Scientist: The target is the ribonuclease P protein component from a Peptococcaceae bacterium: MGCFNILKKRRDFRKTYAGGKVVADGHLVIYYKANNLGISRFGFSVSKKVGCAVKRNKVRRILKEICRKNQEKFLNGRDYVIVSRPGIVGKSYQKVSEILLSNLRRLG

The starting nanobody, numbered sequentially along its chain: QVQLVESGGGVVQAGGSLRLSCAASGSISSISIMAWYRQAPGNVRRLVAAIRPNGVILNYEDSVRGRFTISRDNAENTVSLQMNSLKPEDTAIYYCNVFDIEDEDMDLDESWGQGTQVTVSS

Folding the sequences together gives this model.
């Protein structure tokens, strides 16, 4: 398991949103874009409709941990932004993991 | 806040066609995703199709592939769904959705329309 790299800069989120590829369902949206870094980086965003900041931060932490534990299932050399929707709220860690992983199969 | 107004729903016989339209009022960003979802009675709301501002189609639900076409007019901030070869299974409330970015914290904001009923009779 390699280092888990976080996408932090506003500019990098915007580049990923604007120019990346996307898979989506009613629970998650995954933006991803090739980078030239030889590593993958992960950004986490939460729909404002999820609720207050406490709820959004809880969802963000769950998704971050799932991605950290499953890095090998992502394409390498990509910037990812994982966006959660309200349908994620209240689901167990395992259920959220299943939802995320099912979307990864659509990345190609 | 973006407001979405759907139109074009109605009752149609199986094999027929309908065109749904959704207009967004207010500003949406150049990276927004517009989409159609549907909810059949007793079921969860599911994605039908989604489209990026550059016209790239993100997904079609398997059951509608080849029959439905999503399109987008950025000048009018409008997303449309052309529905051909309609089946009774397509009966649902169809919802327009915009998924867009808020600059302050890079978290996305989404807006839903009120929905438009599509009923396909056999």
């Amino acid at each position: 398991m390699g280092c888990f790299n976080i996408l932090k800069k506003r500019r990098d989120f915007r580049k990923t949103y604007a120019g990346g590829k996307v898979v989506a369902d009613g629970h998650l949206v995954i933006y991803y874009k090739a980078n030239n870094l030889g590593i993958s980086r992960f950004g986490f965003s939460v729909s404002k409709k999820v609720g207050c900041a406490v709820k959004r931060n809880k969802v963000r932490r769950i998704l971050k941990e799932i991605c950290r534990k499953n890095q090998e299932k992502f394409l390498n050399g990509r910037d990812y932004v994982i966006v959660s929707r309200p349908g994620i709220v209240g689901k167990s860690y395992q259920k959220v993991s299943e939802i995320l992983l099912s979307n990864l199969r659509r990345l190609g | 806040q973006v407001q979405l107004v759907e139109s074009g729903g109605g009752v149609v016989q199986a094999g027929g066609s309908l065109r749904l339209s959704c207009a967004a009022s207010g500003s949406i960003s150049s990276i927004s995703i517009m989409a159609w979802y549907r909810q059949a009675p007793g079921n969860v709301r599911r994605l039908v199709a989604a489209i990026r501002p550059n016209g790239v189609i993100l997904n079609y639900e398997d059951s509608v592939r080849g029959r439905f076409t999503i399109s987008r007019d950025n000048a009018e901030n409008t997303v449309s769904l052309q529905m051909n070869s309609l089946k009774p299974e397509d009966t649902a409330i169809y919802y327009c959705n915009v998924f867009d970015i808020e600059d302050e914290d890079m978290d996305l904001d989404e807006s839903w329309g009120q929905g438009t009923q599509v009923t396909v009779s056999s």

Colleague: Every structure and binding effect here comes from computation, not measurement.

Scientist: If the binder carried Leu108→Asp in CDR3, would its binding get stronger?

Colleague: No, it is predicted to weaken greatly. Leu108 rests against the target's Tyr17 and Val83, while its backbone hydrogen-bonds to target Ser45 and Lys48. With aspartate, no reliable pose emerges. Burying a charge in that greasy spot is probably costly, so the starting design remains our template for further mutations.

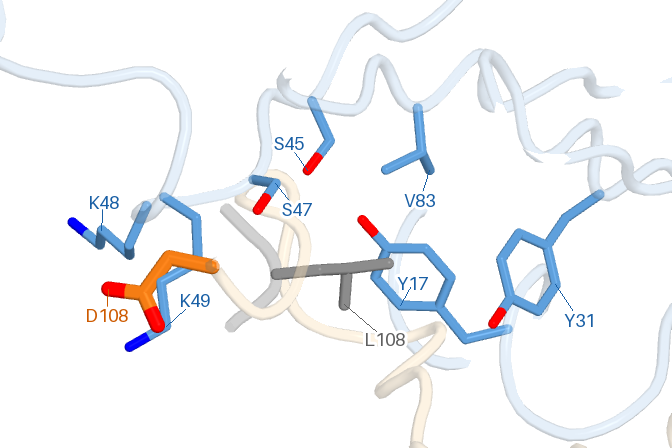
Leu108→Asp is laid onto the earlier pose near target Tyr17 and Val83, with the old side chain gray, the new one orange and target residues blue. The close-ups each come from a single predicted structure, whose polar contacts are dashed; some don't hold up in repeat predictions, and the text doesn't count them.

Scientist: What is the impact of Phe99→Met, also in CDR3?

Colleague: Predicted binding strength increases. Phe99 lies against the target's Val29 and Arg85. Methionine keeps Val29, trades Arg85 for Tyr31 and adds a backbone hydrogen bond to target Tyr17. A flexible hydrophobic chain may fit here better than a rigid ring. This variant becomes the template.

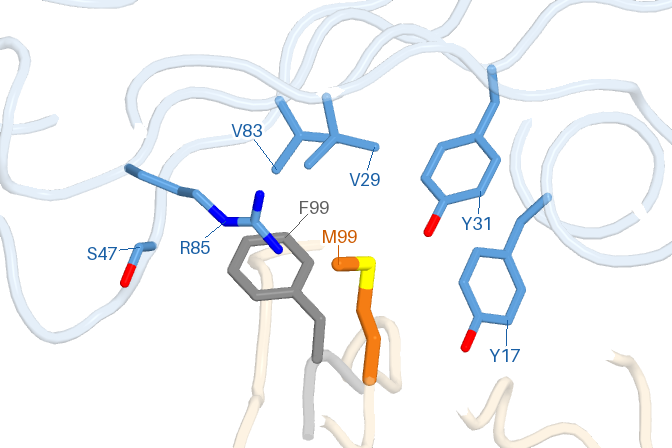
Phe99→Met is shown with target Tyr17, Val29, Tyr31 and Arg85.

Scientist: Is the CDR1 variant Ser32→His a stronger or weaker binder than the template?

Colleague: Neither, it is predicted to be about on par. Ser32 only grazes the target's Tyr17, and histidine finds no lasting partner, so little seems to be lost or gained. We keep serine.

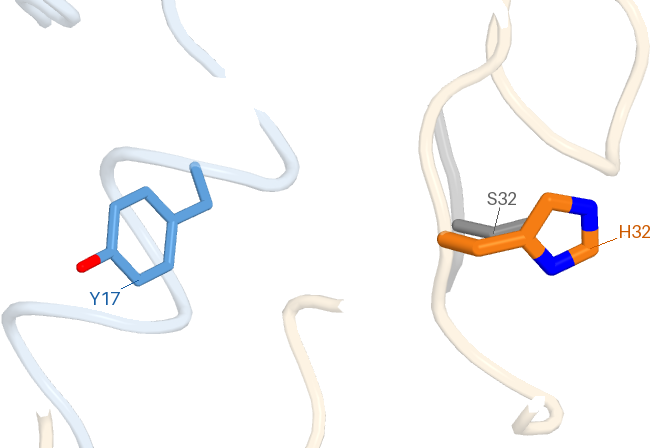
Ser32→His is shown beside target Tyr17.

Scientist: Would Arg52→Tyr in CDR2, together with Leu108→Pro, be a step backward?

Colleague: Yes, modelled binding worsens. Arg52 hydrogen-bonds to the target backbone at Tyr17, Ala18 and Gly20, whereas tyrosine makes no stable contact. Pro108 still touches target Val83, but the backbone bond to target Ser45 goes and the pose shifts. Either mutation could be responsible, and neither is kept.

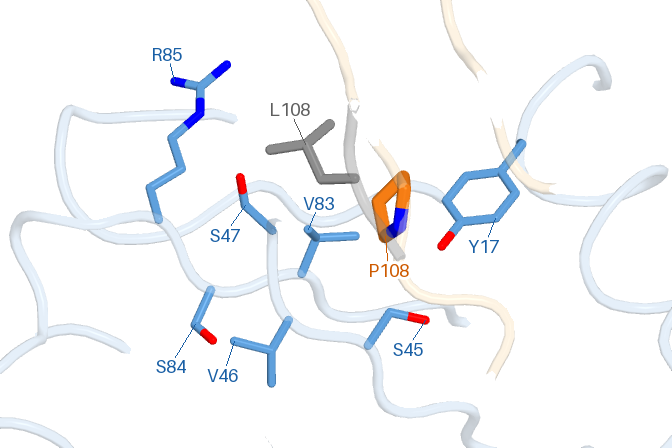
Leu108→Pro is shown among target Tyr17, Ser45 and Val83.

Scientist: Should I expect Asn59→Phe in CDR2 to leave binding intact, or change it?

Colleague: Expect it to stay about intact. Asn59 hydrogen-bonds to the backbone of target Val22, which phenylalanine merely brushes. That bond may be dispensable, or offset by a new salt bridge from binder Asp109 to target Lys49. The template is unchanged.

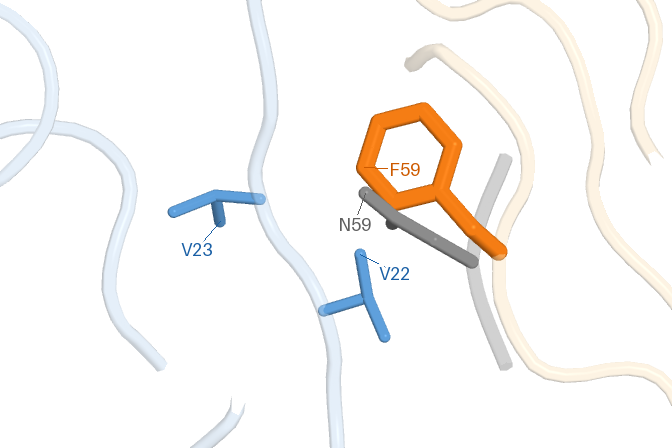
Asn59→Phe is shown with target Val22 and Val23.

Scientist: With Ser32→Leu, would binding get stronger?

Colleague: No, the prediction is that it weakens instead. Leucine settles against the target's Tyr17, which serine hardly reaches, but binder Ile33 and Met99 lose their contacts with that residue. The new packing may simply displace existing interactions. Serine stays.

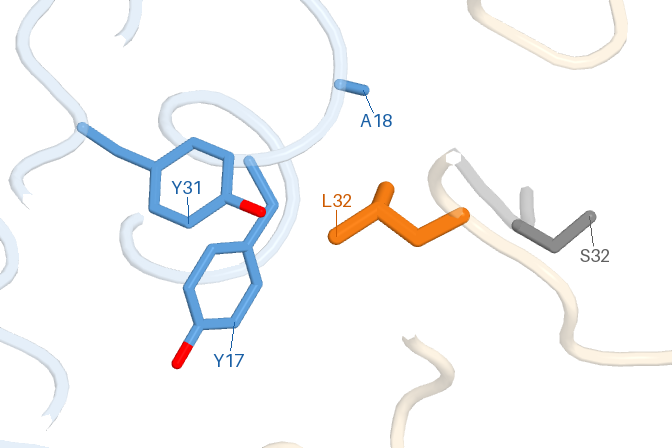
Ser32→Leu is shown near target Tyr17, Ala18 and Tyr31.

Scientist: How does Ile33→Leu in CDR1, with Asn97→Ile in CDR3, affect binding strength?

Colleague: It drops sharply in the prediction. Ile33 contacts the target's Tyr17 and Tyr31, while leucine retains only Tyr31. Binder position 97 scarcely reaches target Arg85 either way. Altered branching at 33 or lost polarity at 97 might matter, but these small contact changes don't explain so large a drop. Both are discarded.

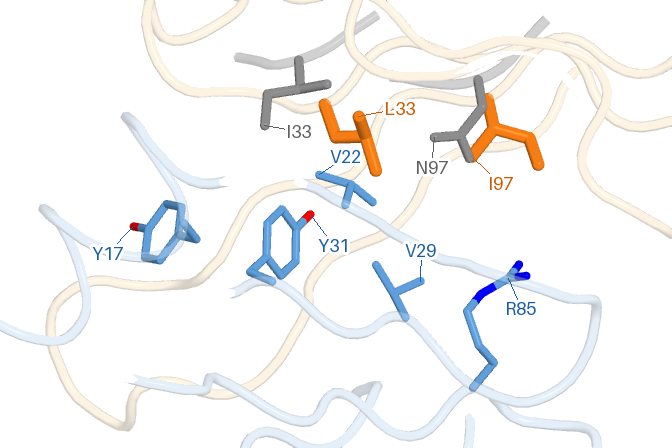
Ile33→Leu and Asn97→Ile are shown with target Tyr17, Tyr31 and Arg85.

Scientist: Is the Arg52→Phe variant stronger or weaker than the template?

Colleague: Much weaker, as modelled. Arginine's guanidinium group can donate hydrogen bonds to backbone carbonyls, which suits the target's Tyr17, Ala18 and Gly20. Phenylalanine has no side-chain donor and holds no steady contact, and the pose moves. That suggests Arg52 is an anchor, and it stays.

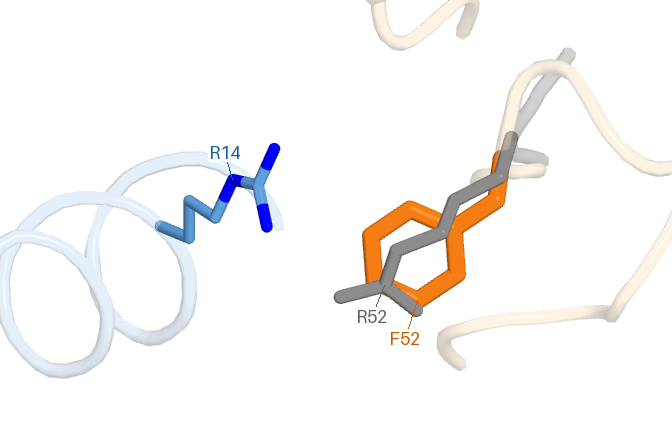
Arg52→Phe is shown near target Arg14, with the old binder laid onto the new pose.

Scientist: Would Leu108→Tyr set the binder back?

Colleague: Yes, predicted binding worsens. In the template, Leu108 touches the target's Ser47 and Val83. Tyrosine keeps both, extends to Ser45, Val46 and Ser84, and hydrogen-bonds to the target backbone. Meanwhile, binder Ile33 and Met99 lose target Tyr17. The contacts give no clear cause, though the site may favor a compact nonpolar side chain. We keep leucine.

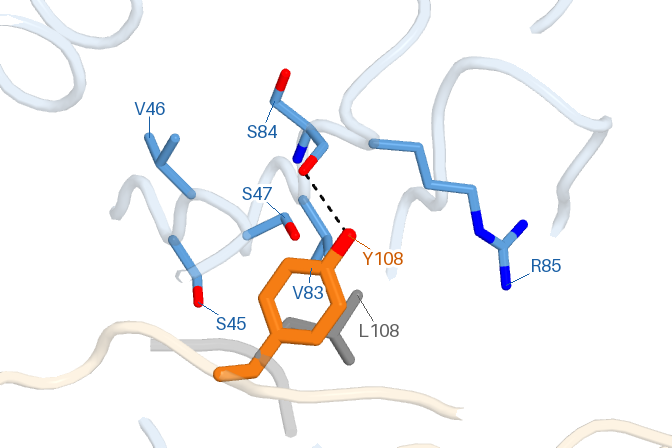
Leu108→Tyr is shown among target Ser45, Val46, Ser47, Val83 and Ser84.

Scientist: Would Arg52→Thr, combined with Asp103→Gln in CDR3, leave binding intact or change it?

Colleague: Change it, and much for the worse in the prediction. Threonine seems too short to reach the target backbone that Arg52 holds. Gln103 gives up aspartate's salt bridge to target Arg14 and its backbone hydrogen bond to target Arg10. Both losses plausibly hurt, but their shares can't be separated. The template stands.

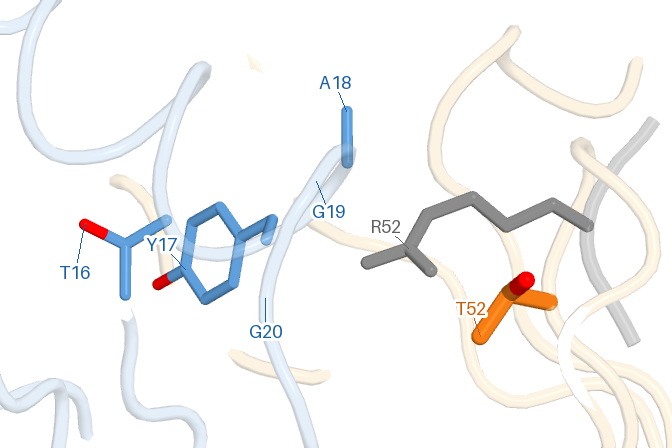
Arg52→Thr is shown beside target Tyr17, Ala18, Gly19 and Gly20.

Scientist: If the binder carried Glu110→Asp in CDR3, would it bind more tightly?

Colleague: Yes, it is predicted to. Both acids form a salt bridge with the target's Arg85, and the shorter one may hold it with less flexibility to lose. Elsewhere, binder Ile31 gains contact with target Ala18, framework Tyr37 with target Asp25, and binder Met106 with target Tyr17. Met99's backbone bond disappears, so it appears nonessential. This is the new template.

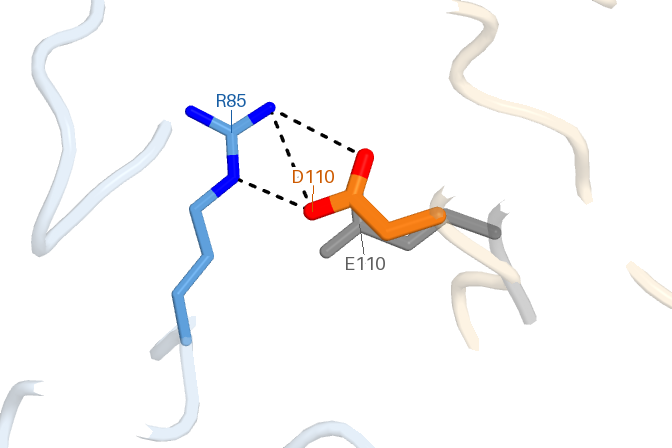
Glu110→Asp is shown with target Arg85.

Scientist: What does Arg52→Gln do to binding strength?

Colleague: Computed binding strength decreases greatly. Glutamine keeps a hydrogen bond to the backbone of target Ala18 but loses those to Tyr17 and Gly20. Being polar is apparently not enough, and arginine's reach and spread of donors probably matter. Arginine remains.

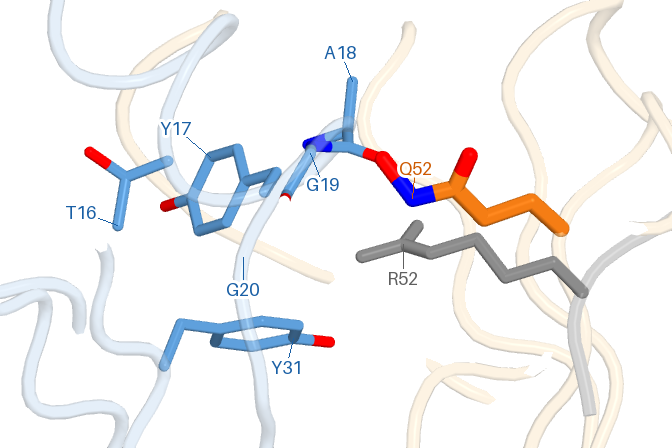
Arg52→Gln is shown beside target Tyr17, Ala18 and Gly20.

Scientist: Is the CDR1 variant Ile31→Tyr stronger or weaker than the template?

Colleague: Weaker, by prediction. Ile31 sits against the target's Ala18. Tyrosine preserves that contact and also leans on target Arg14, hydrogen-bonding to it. Those gains don't account for the decline, and we keep isoleucine.

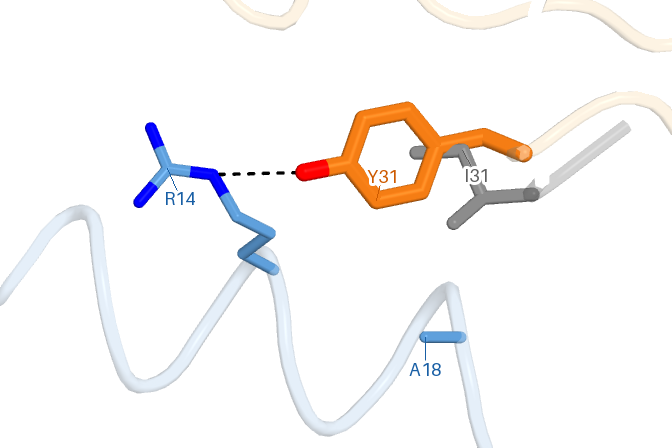
Ile31→Tyr is shown with target Arg14 and Ala18.

Scientist: Would Asp103→Glu together with Asp107→Glu, both in CDR3, be a step backward?

Colleague: No, a predicted step forward. In the current template, Asp103 makes a backbone hydrogen bond to target Arg10, and Glu103 adds a salt bridge to target Arg14. Asp107 simply lies against target Lys48, whereas Glu107 hydrogen-bonds to that residue's backbone and pairs with target Arg56. Longer acids may reach this basic surface more easily, though neither can be credited alone. Both enter the template.

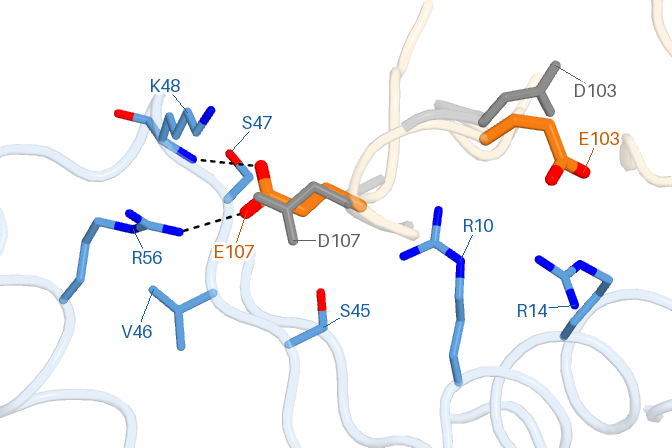
Asp103→Glu and Asp107→Glu are shown with target Arg10, Arg14, Lys48 and Arg56.

Scientist: Should I expect Ile33→Val to preserve binding, or change it?

Colleague: Expect a change for the worse. Ile33 now nestles against the target's Val22 and Tyr31, and valine, a carbon smaller, hardly reaches either. It probably leaves that hydrophobic patch underfilled, so isoleucine stays.

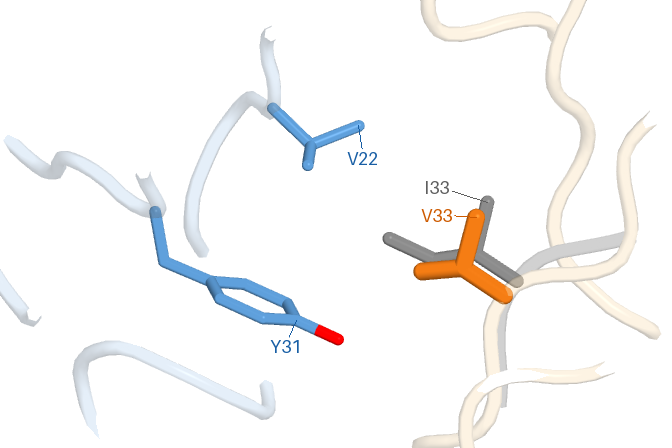
Ile33→Val is shown with target Val22 and Tyr31.

Scientist: Would Met99→Tyr make binding stronger?

Colleague: No, predicted binding weakens a great deal. Methionine touches the target's Val29, while tyrosine instead packs against target Tyr31 and hydrogen-bonds to it. Binder Ile33 loses both target Val22 and Tyr31, suggesting that the ring crowds its neighbor out. We keep methionine.

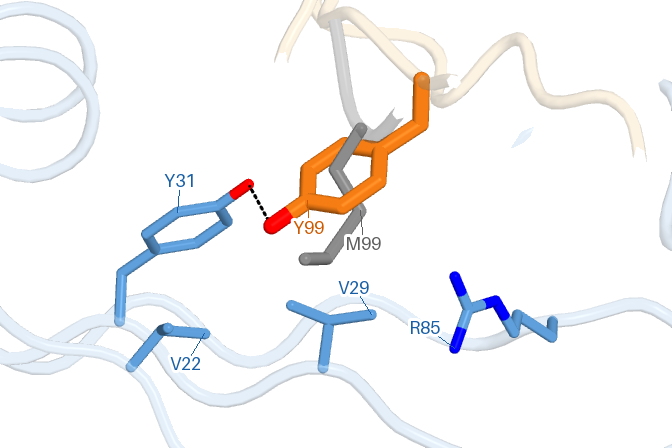
Met99→Tyr is shown among target Val22, Val29, Tyr31 and Arg85.

Scientist: What is the impact of Met99→Tyr combined with Asp105→Thr in CDR3?

Colleague: Predicted binding strength falls steeply. Tyr99 leaves target Val29 for Tyr31 and Val83, and Thr105 loses aspartate's salt bridge to target Lys48 without finding another partner. Tyrosine alone is already very damaging in the model, so threonine's effect is unclear. Neither is adopted.

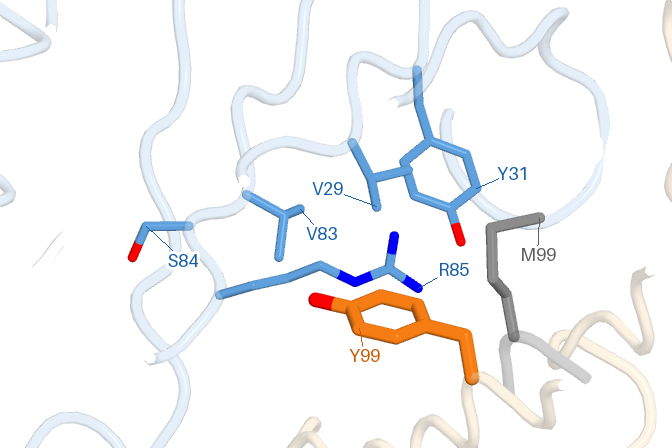
Met99→Tyr is shown with target Val29, Tyr31 and Val83.

Scientist: Is the variant with Met99→Tyr and the CDR3 mutation Met106→Gly stronger or weaker than the template?

Colleague: Weaker in the prediction, though less severely than with Tyr99 alone. Tyrosine again takes target Tyr31 while binder Ile33 loses it. Gly106 gives up methionine's packing against target Arg10, Arg14 and Tyr17, leaving a backbone hydrogen bond to target Ser45. A more flexible loop might accommodate the ring better, but that doesn't show that glycine would help alone. The template holds.

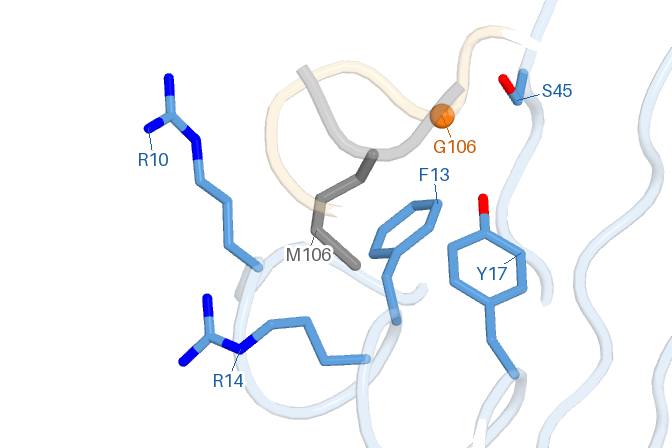
Met106→Gly is shown near target Arg10, Arg14, Tyr17 and Ser45.

Scientist: Would Arg52→Tyr on its own be a step backward?

Colleague: Yes, predicted binding worsens markedly. The hydrogen bonds to the target backbone at Tyr17, Ala18 and Gly20 vanish, and tyrosine makes no lasting contact in their place. Binder Ile31 and Ile33 also lose target Ala18 and Val22, respectively. This again points to arginine as an anchor, and it stays.

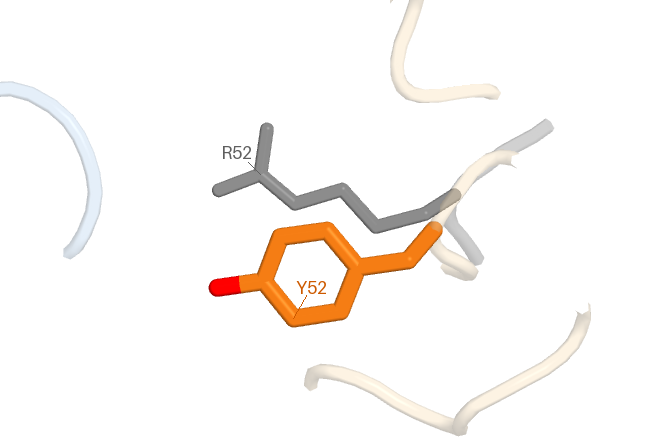
Arg52→Tyr is shown with the old binder laid onto the new pose and no target residue close enough to draw.

Scientist: Which design comes out best overall?

Colleague: The template carrying Phe99→Met, Asp103→Glu, Asp107→Glu and Glu110→Asp. It is predicted to bind far better than the starting design, with a confidently modelled interface.

Its sequence is: QVQLVESGGGVVQAGGSLRLSCAASGSISSISIMAWYRQAPGNVRRLVAAIRPNGVILNYEDSVRGRFTISRDNAENTVSLQMNSLKPEDTAIYYCNVMDIEEEDMELDDSWGQGTQVTVSS

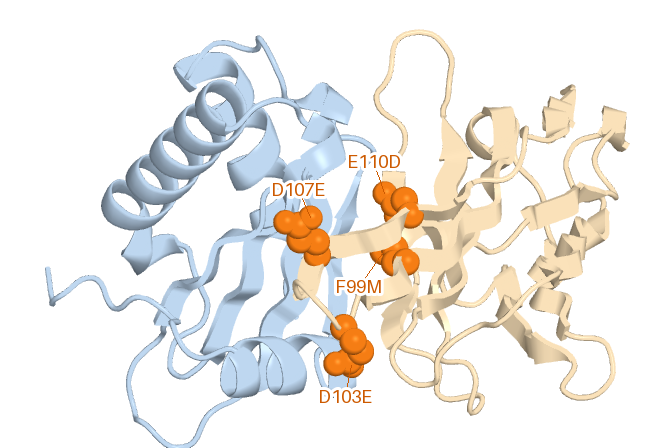
The whole final complex is shown with the target pale blue, the binder pale orange and the side chains that differ from the start as orange spheres.

Scientist: So what does this target want from a binder?

Colleague: The predictions favor arginine at binder position 52, holding the target backbone at Tyr17, Ala18 and Gly20. They also favor well-fitted, nonaromatic hydrophobic side chains: Ile31 on target Ala18, Ile33 on target Val22 and Tyr31, Met99 on target Val29, and Leu108 on target Val83.

Around these, they favor an acidic CDR3 with side-chain lengths suited to the basic residues opposite. Binder Glu103, Asp105, Glu107, Asp109 and Asp110 pair with target Arg14, Lys48, Arg56, Lys49 and Arg85, respectively. Binder Met106 covers target Tyr17, and framework residues such as Tyr37 add contacts, though their individual worth is untested.

The predictions argue against replacing binder Arg52, shrinking Ile33, putting aspartate at 108 or leucine at 32, and placing tyrosine at 31, 99 or 108. Several of those bulkier side chains add contacts yet weaken predicted binding, so fit appears to matter more than extra contact.